# Fitting a nanobody to NEDD8

The site on NEDD8, a ubiquitin-like protein, posed a problem of mixed chemistry. Nonpolar side chains lay across a sheet, bordered by basic residues and glycine-containing loops. A binder had to cover the oily surface while accommodating nearby charges and exposed backbone.

Target sequence: MLIKVKTLTGKEIEIDIDPTDKIQRIKERVEEKEGIPPSQQRLIFGGKQMGDDKPASEYSIEGGSVLHLVLALRGGL

Starting nanobody: QVQLQESGGGLVQAGGSLRLSCAASRSSIDKYDMNWYRQPPGMQRELVATIGSDGRTEYADSVKGRFTISRDRARNTVYLQMNSLKPEDTGVYYCNAFRLNYKSNGMEVYWGQGTQVTVSS

The two are predicted to dock like this:
């Protein structure tokens, strides 16, 4: 299914995922397109930051859903 | 609704220092994560420093040890102290406020207009 990831600067990218894909997989797809390491990504849907080890279906992500990408600086690096 | 205004940019020689300010108005920034981004010439905007609503700070590796973000809650202002500046630090610096908010699409995002920093060698 196709979903959109929107950055804080207003950029949108489309990613094709399976409902059973973990959020970590979505972050890997974002890295492929944007060069942002998954450790620096916060993916937000429905006003909640999503956990890496959860499937997309747990958050009710469907075709046409818009996820928000917020960058983070990982402490201790 | 928060309004952000950056100031303190300018031309400086390598090794110099600048202090950027981000004055907020219309609403308190106390509950927001406050961020500094920069946009180098010909490149995309990149995150440089963060101060969370809890006061935790984080920095990009390229600026660690040289830059310090701080918040003055009484003045509703965020600062970026930039020391040991390098030509690579040249760019437009933007202040950003962010928080999750369930009332409207789950988040609030505000940007300032940017302030130019130019570091000559």

All structures and outcomes here came from computation, not experiment. Numbering runs sequentially along each chain rather than following an antibody scheme.

Initially, the binder's CDR3 residues F98, L100, M107 and V109 covered the target's L8, I44, H68 and V70. Binder D33 formed a salt bridge with target R42, while framework and CDR2 residues met the target's L8–T9 loop and C-terminal tail. Each trial made replacements in the incumbent, the best binder so far, and was compared with it.

## Trial 1: E58→D

Introducing E58→D left predicted binding about the same. The shorter CDR2 acid still lay against the target's L73 and R74 and added a salt bridge with R74, while binder M107 reached target I44. The new charge pair brought no evident benefit, and the replacement was not kept.

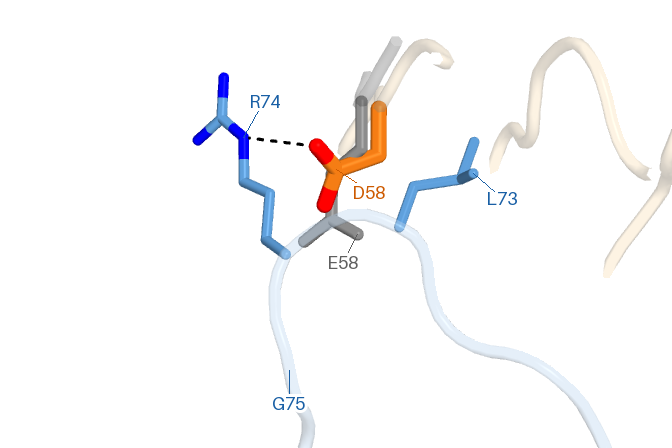
E58→D beside target L73, R74 and G75, with the old side chain gray, the new one orange and target residues blue. Each close-up shows one of several predicted models, with close polar atoms joined by dashes; some don't hold up in repeat predictions, and the text doesn't count them.

## Trial 2: E58→F/F98→L

With E58→F/F98→L, predicted affinity fell. F58 touched target L73 and G75 instead of L73 and R74. L98 retained target V70 but lost L8 and I44. Although binder M107 reached I44, framework W111 lost its hydrogen bond to the target's L8 backbone. Thinner nonpolar coverage was a plausible cause, but neither replacement was isolated. The incumbent stood.

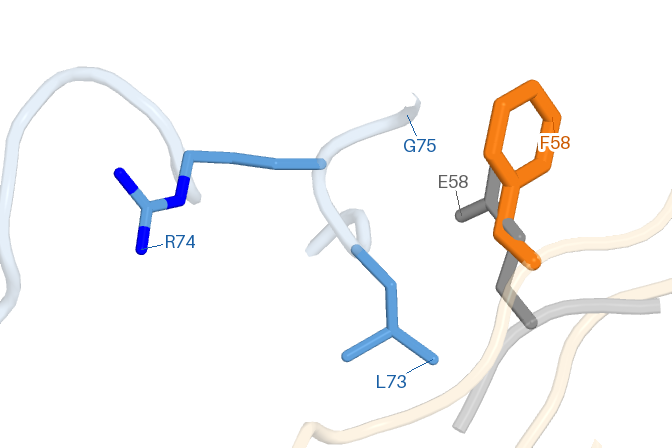
E58→F near target L73, R74 and G75.

## Trial 3: G106→Q/M107→S

The predicted verdict on G106→Q/M107→S was far worse. In CDR3, G106 had grazed target G47 and M107 had rested on target H68; afterward, the complex could not be modelled with confidence. Losing either glycine's flexibility or methionine's nonpolar bulk might have been responsible. Both replacements were discarded.

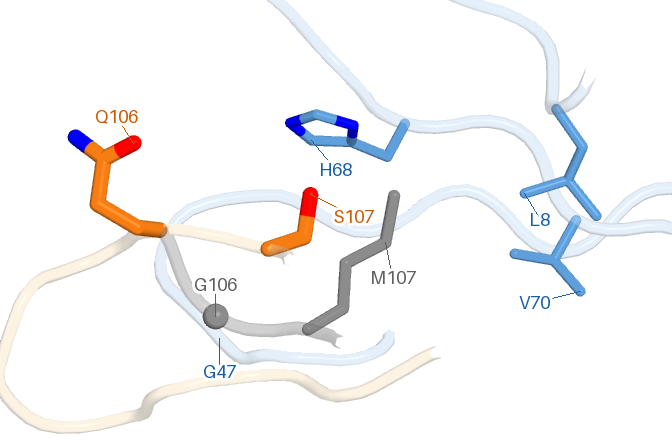
G106→Q/M107→S with target L8, G47, H68 and V70.

## Trial 4: L100→N

L100→N greatly weakened predicted affinity and was rejected. The CDR3 leucine had packed against target I44, whereas the asparagine variant had no reliable placement. Since the side chains are similar in size, the likely fault was a polar amide facing a hydrocarbon surface that offered it no hydrogen bonds.

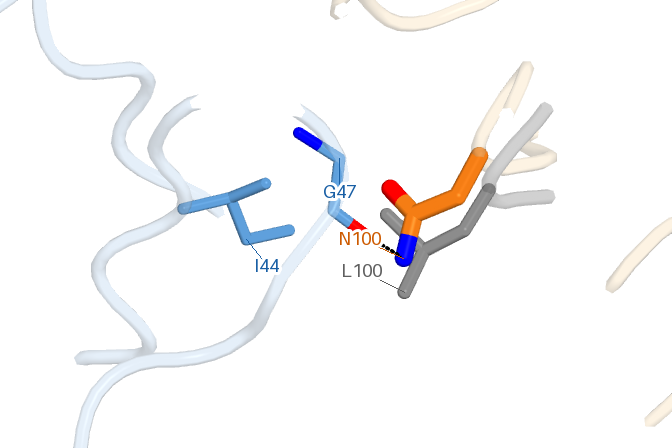
L100→N near target I44 and G47.

## Trial 5: L100→T/M107→Y

Introducing L100→T/M107→Y sharply lowered predicted binding. The original side chains had covered target I44 and H68, respectively, and no dependable arrangement emerged without them. Threonine is shorter and more polar than leucine, and tyrosine bulkier than methionine, so either could have spoiled the fit. Neither was retained.

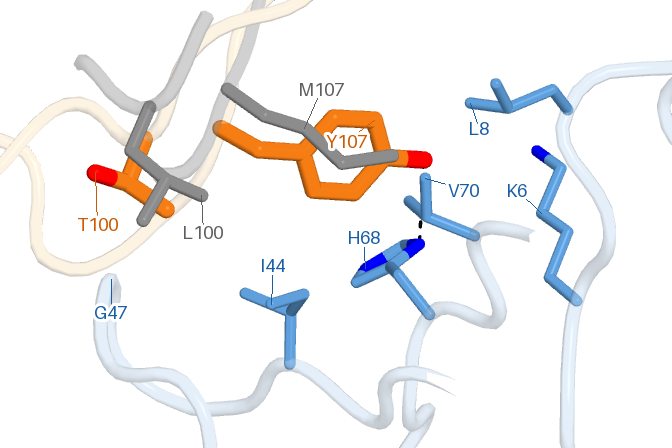
L100→T/M107→Y with target residues including I44, H68 and V70.

## Trial 6: Y102→P/M107→I

As a result of Y102→P/M107→I, predicted affinity rose. Y102 had leaned on target G47, which proline only brushed. I107 kept methionine's contact with target H68 and also packed against I44. The branched side chain may have suited this nonpolar surface, and proline may have stiffened CDR3, but their contributions were inseparable. This variant became the incumbent.

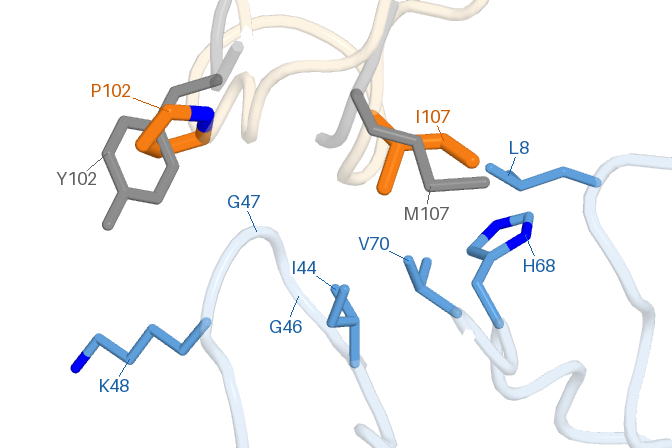
Y102→P/M107→I with target residues including I44, G47 and H68.

## Trial 7: E58→D/N105→L

In a word, the prediction for E58→D/N105→L was better, and both were carried forward. D58 kept target L73, gave up R74 and hydrogen-bonded to the backbone of G75. CDR3 position 105, previously just skimming target H68, now packed on G46 and formed a backbone-to-backbone hydrogen bond with G47. Binder T50 also met target L73. The earlier neutrality of E58→D hinted that leucine mattered more, although the background had since changed.

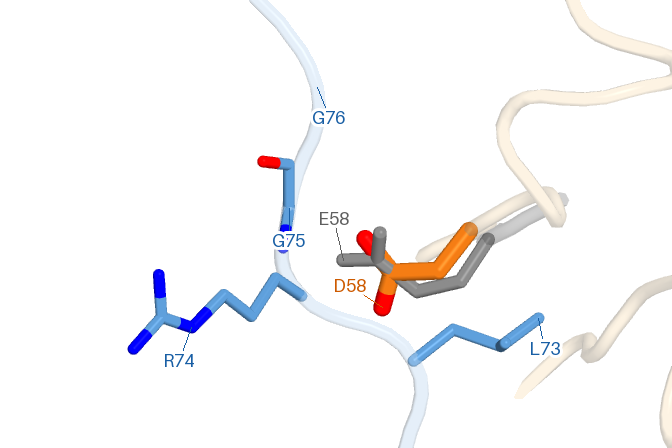
E58→D beside the target's tail, L73 to G76.

## Trial 8: E108→D

E108→D left predicted affinity essentially as it was. Neither acid at this CDR3 position made a lasting contact with the target, and the charge was conserved, so there was little to gain or lose. The incumbent kept E108.

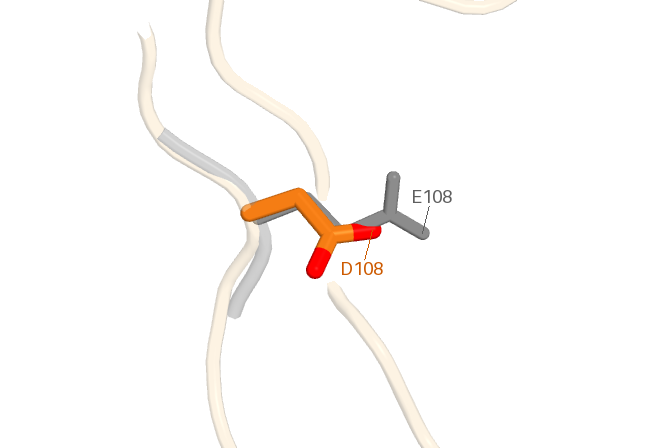
E108→D, with no target residue close enough to be drawn.

## Trial 9: D58→W

Introducing D58→W lowered predicted binding greatly. Aspartate's packing on target L73 and hydrogen bond to G75 gave way to glancing contacts with Q40 and L73. Framework L47 also lost target L73, although binder Y37 gained target T9. The large indole probably disturbed the seating of the tail, and it was rejected.

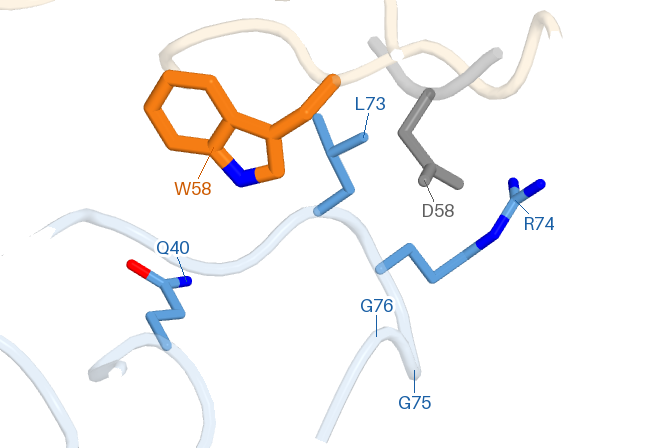
D58→W with target Q40 and L73 to G76.

## Trial 10: F98→G/L105→F

With F98→G/L105→F, much predicted affinity was lost, and the binder's position became uncertain. F98 had spanned the target's L8, I44 and V70, while L105 had engaged G46 and G47. Glycine presumably left a cavity over the sheet, though the larger ring at 105 could also have interfered. The incumbent remained.

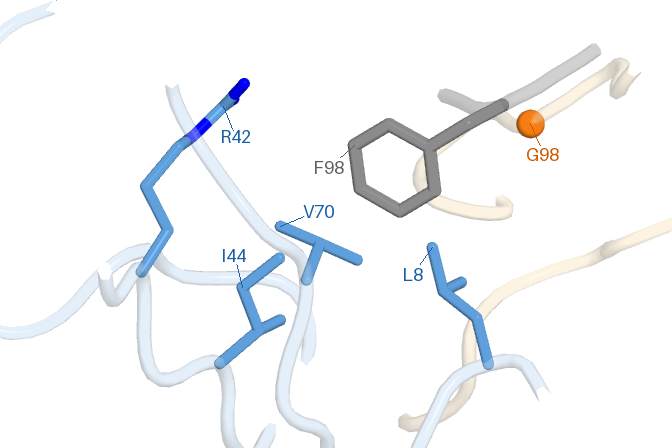
F98→G facing target L8, R42, I44 and V70.

## Trial 11: L100→F/N101→L

L100→F/N101→L was, by prediction, far worse. L100 had contacted target I44 and K48, and its neighbor N101 had lightly touched G47; the variant yielded no convincing complex. Position 100 might require leucine's shape as well as its hydrophobicity, but the second replacement left this unproven. Both were dropped.

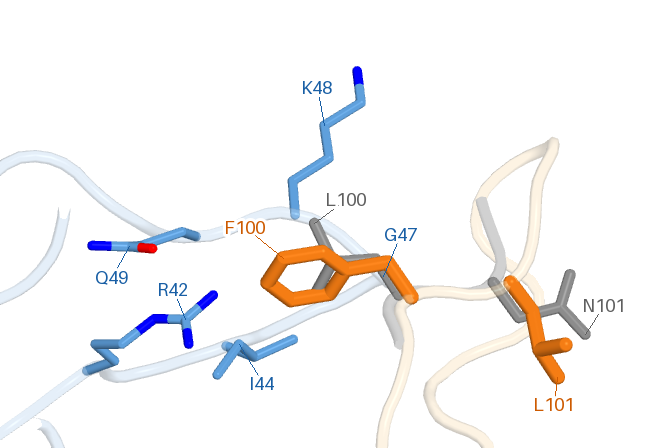
L100→F/N101→L with target R42, I44, G47, K48 and Q49.

## Trial 12: T50→I/G106→S

T50→I/G106→S weakened predicted affinity and was not adopted. In CDR2, I50 added target A72 to threonine's contact with L73, while S106 grazed target G47 just as glycine had. These contacts did not explain the decline.

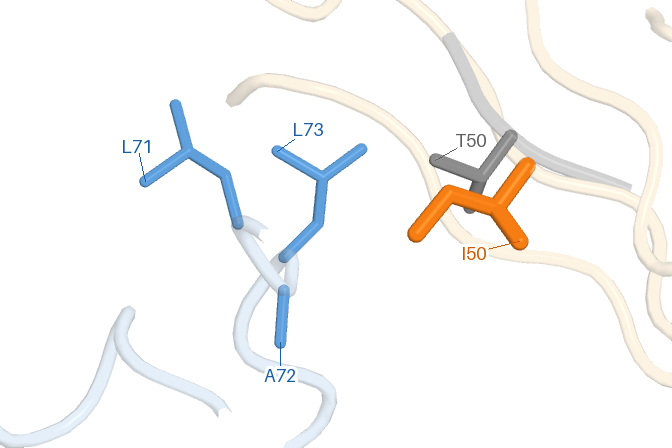
T50→I beside target L71, A72 and L73.

## Trial 13: D33→E

Introducing D33→E raised predicted binding, giving a new incumbent. The CDR1 salt bridge with target R42 persisted, while binder T50 lost target L73 and binder F98 lost target L8. The contacts alone did not account for the gain; glutamate's extra methylene may have let the charges meet with less strain.

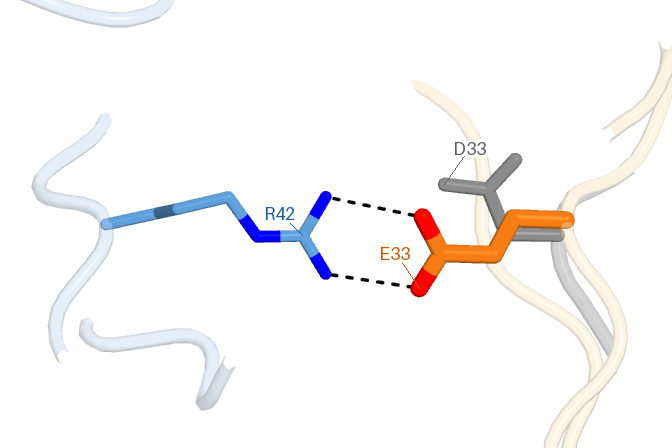
D33→E opposite target R42.

## Trial 14: F98→L/E108→D

As a result of F98→L/E108→D, predicted affinity declined, and the pair was discarded. L98 held target V70 but lost I44, and position 108 stayed away from the target. New contacts, binder L100 on target G47 and a backbone hydrogen bond from binder L105 to target G46, did not compensate. Because E108→D had earlier been neutral alone, loss of the aromatic ring was the likelier cause.

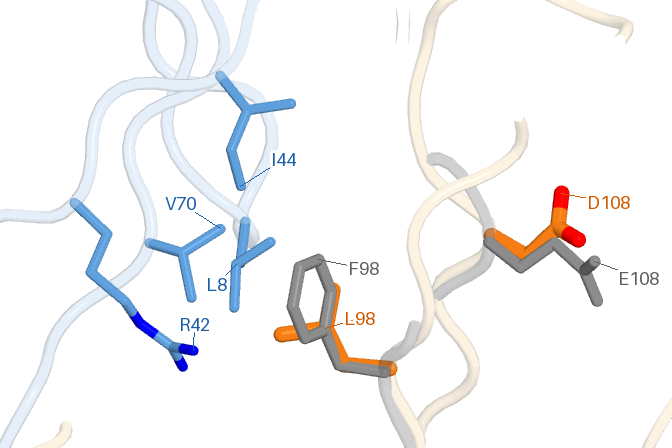
F98→L/E108→D with target L8, R42, I44 and V70.

## Trial 15: K31→G/K103→S

The prediction for K31→G/K103→S was neutral. Neither position, in CDR1 and CDR3 respectively, touched the target consistently before or after. Removing these positive charges offered no evident advantage, even against a site with basic residues, and the lysines stayed.

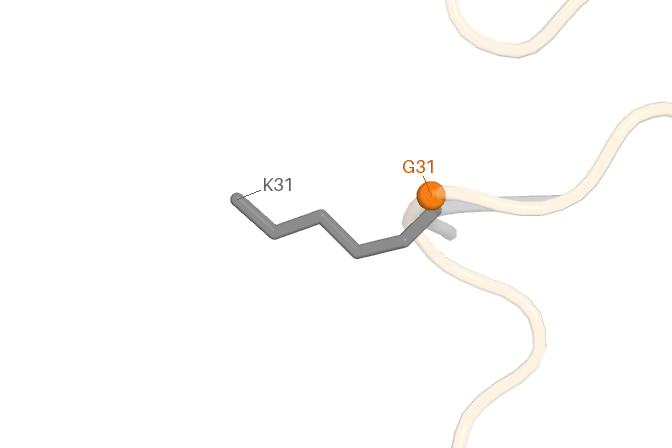
K31→G, with no target residue near enough to appear.

## Trial 16: D58→S/Y59→F

D58→S/Y59→F left predicted affinity about level and was not carried forward. S58 still packed on target L73 but lost the hydrogen bond to G75; neighboring position 59 touched L73 only faintly with either ring. This suggested that neither the charge nor the hydrogen bond at 58 was essential.

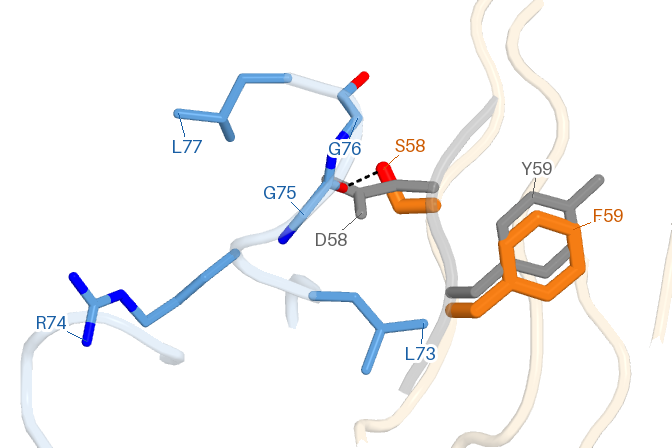
D58→S/Y59→F along the target's tail, L73 to L77.

## Trial 17: G52→T

Introducing G52→T left predicted binding intact. The CDR2 glycine had made no persistent contact, and threonine only brushed the target's terminal L77, probably too lightly to matter. The incumbent was unchanged.

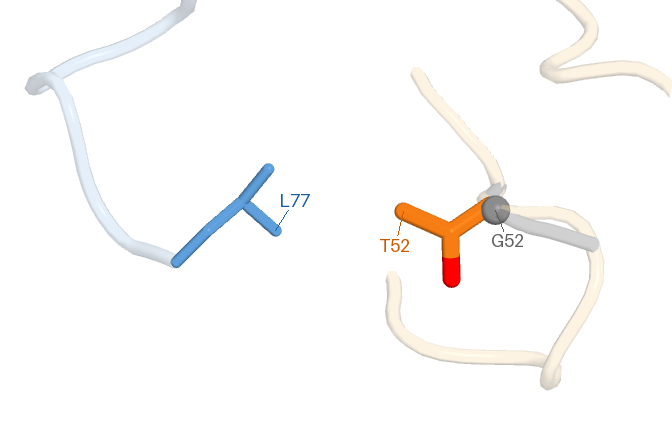
G52→T near target L77.

## The final design

The best design came from trial 13 and carried D33→E/E58→D/Y102→P/N105→L/M107→I. It was predicted to be far better than the starting nanobody, with moderate confidence in the modelled interface.

Final sequence: QVQLQESGGGLVQAGGSLRLSCAASRSSIDKYEMNWYRQPPGMQRELVATIGSDGRTDYADSVKGRFTISRDRARNTVYLQMNSLKPEDTGVYYCNAFRLNPKSLGIEVYWGQGTQVTVSS

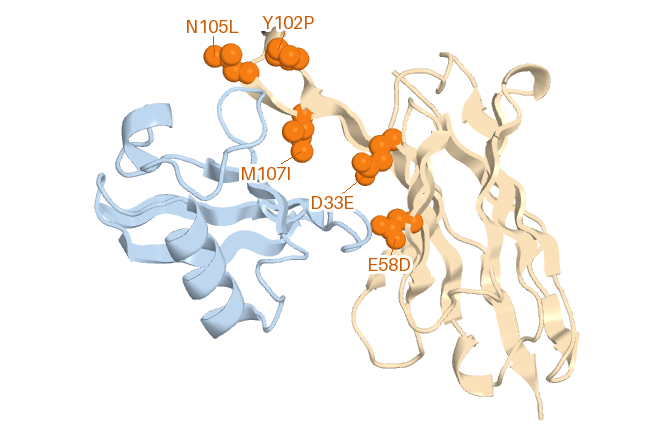
The final complex, with the target pale blue, the binder pale orange and side chains that differ from the start as orange spheres.

## What NEDD8 wanted from a binder

The predictions favored close nonpolar coverage of the target's I44, V70 and H68, supplied by the binder's aromatic F98 and aliphatic L100 and I107. At the margins, they favored glutamate at 33, opposite target R42, and a leucine-bearing backbone at 105, against target G46 and G47. The benefits of I107, P102 and L105 were seen only in paired replacements.

Binder V109 and W111 covered target L8, R45 met target T9, and L47 lay along target L71 to L73, but these binder positions were never varied. Beside the tail, position 58 accepted glutamate, aspartate or serine.

The predictions disfavored a polar side chain at 100, a smaller one at 98 and bulky aromatics at 58, most clearly tryptophan. Both variants that replaced G106 also fared worse, although each carried another change. Replacements away from the target made little difference, and added contacts did not by themselves ensure better predicted binding.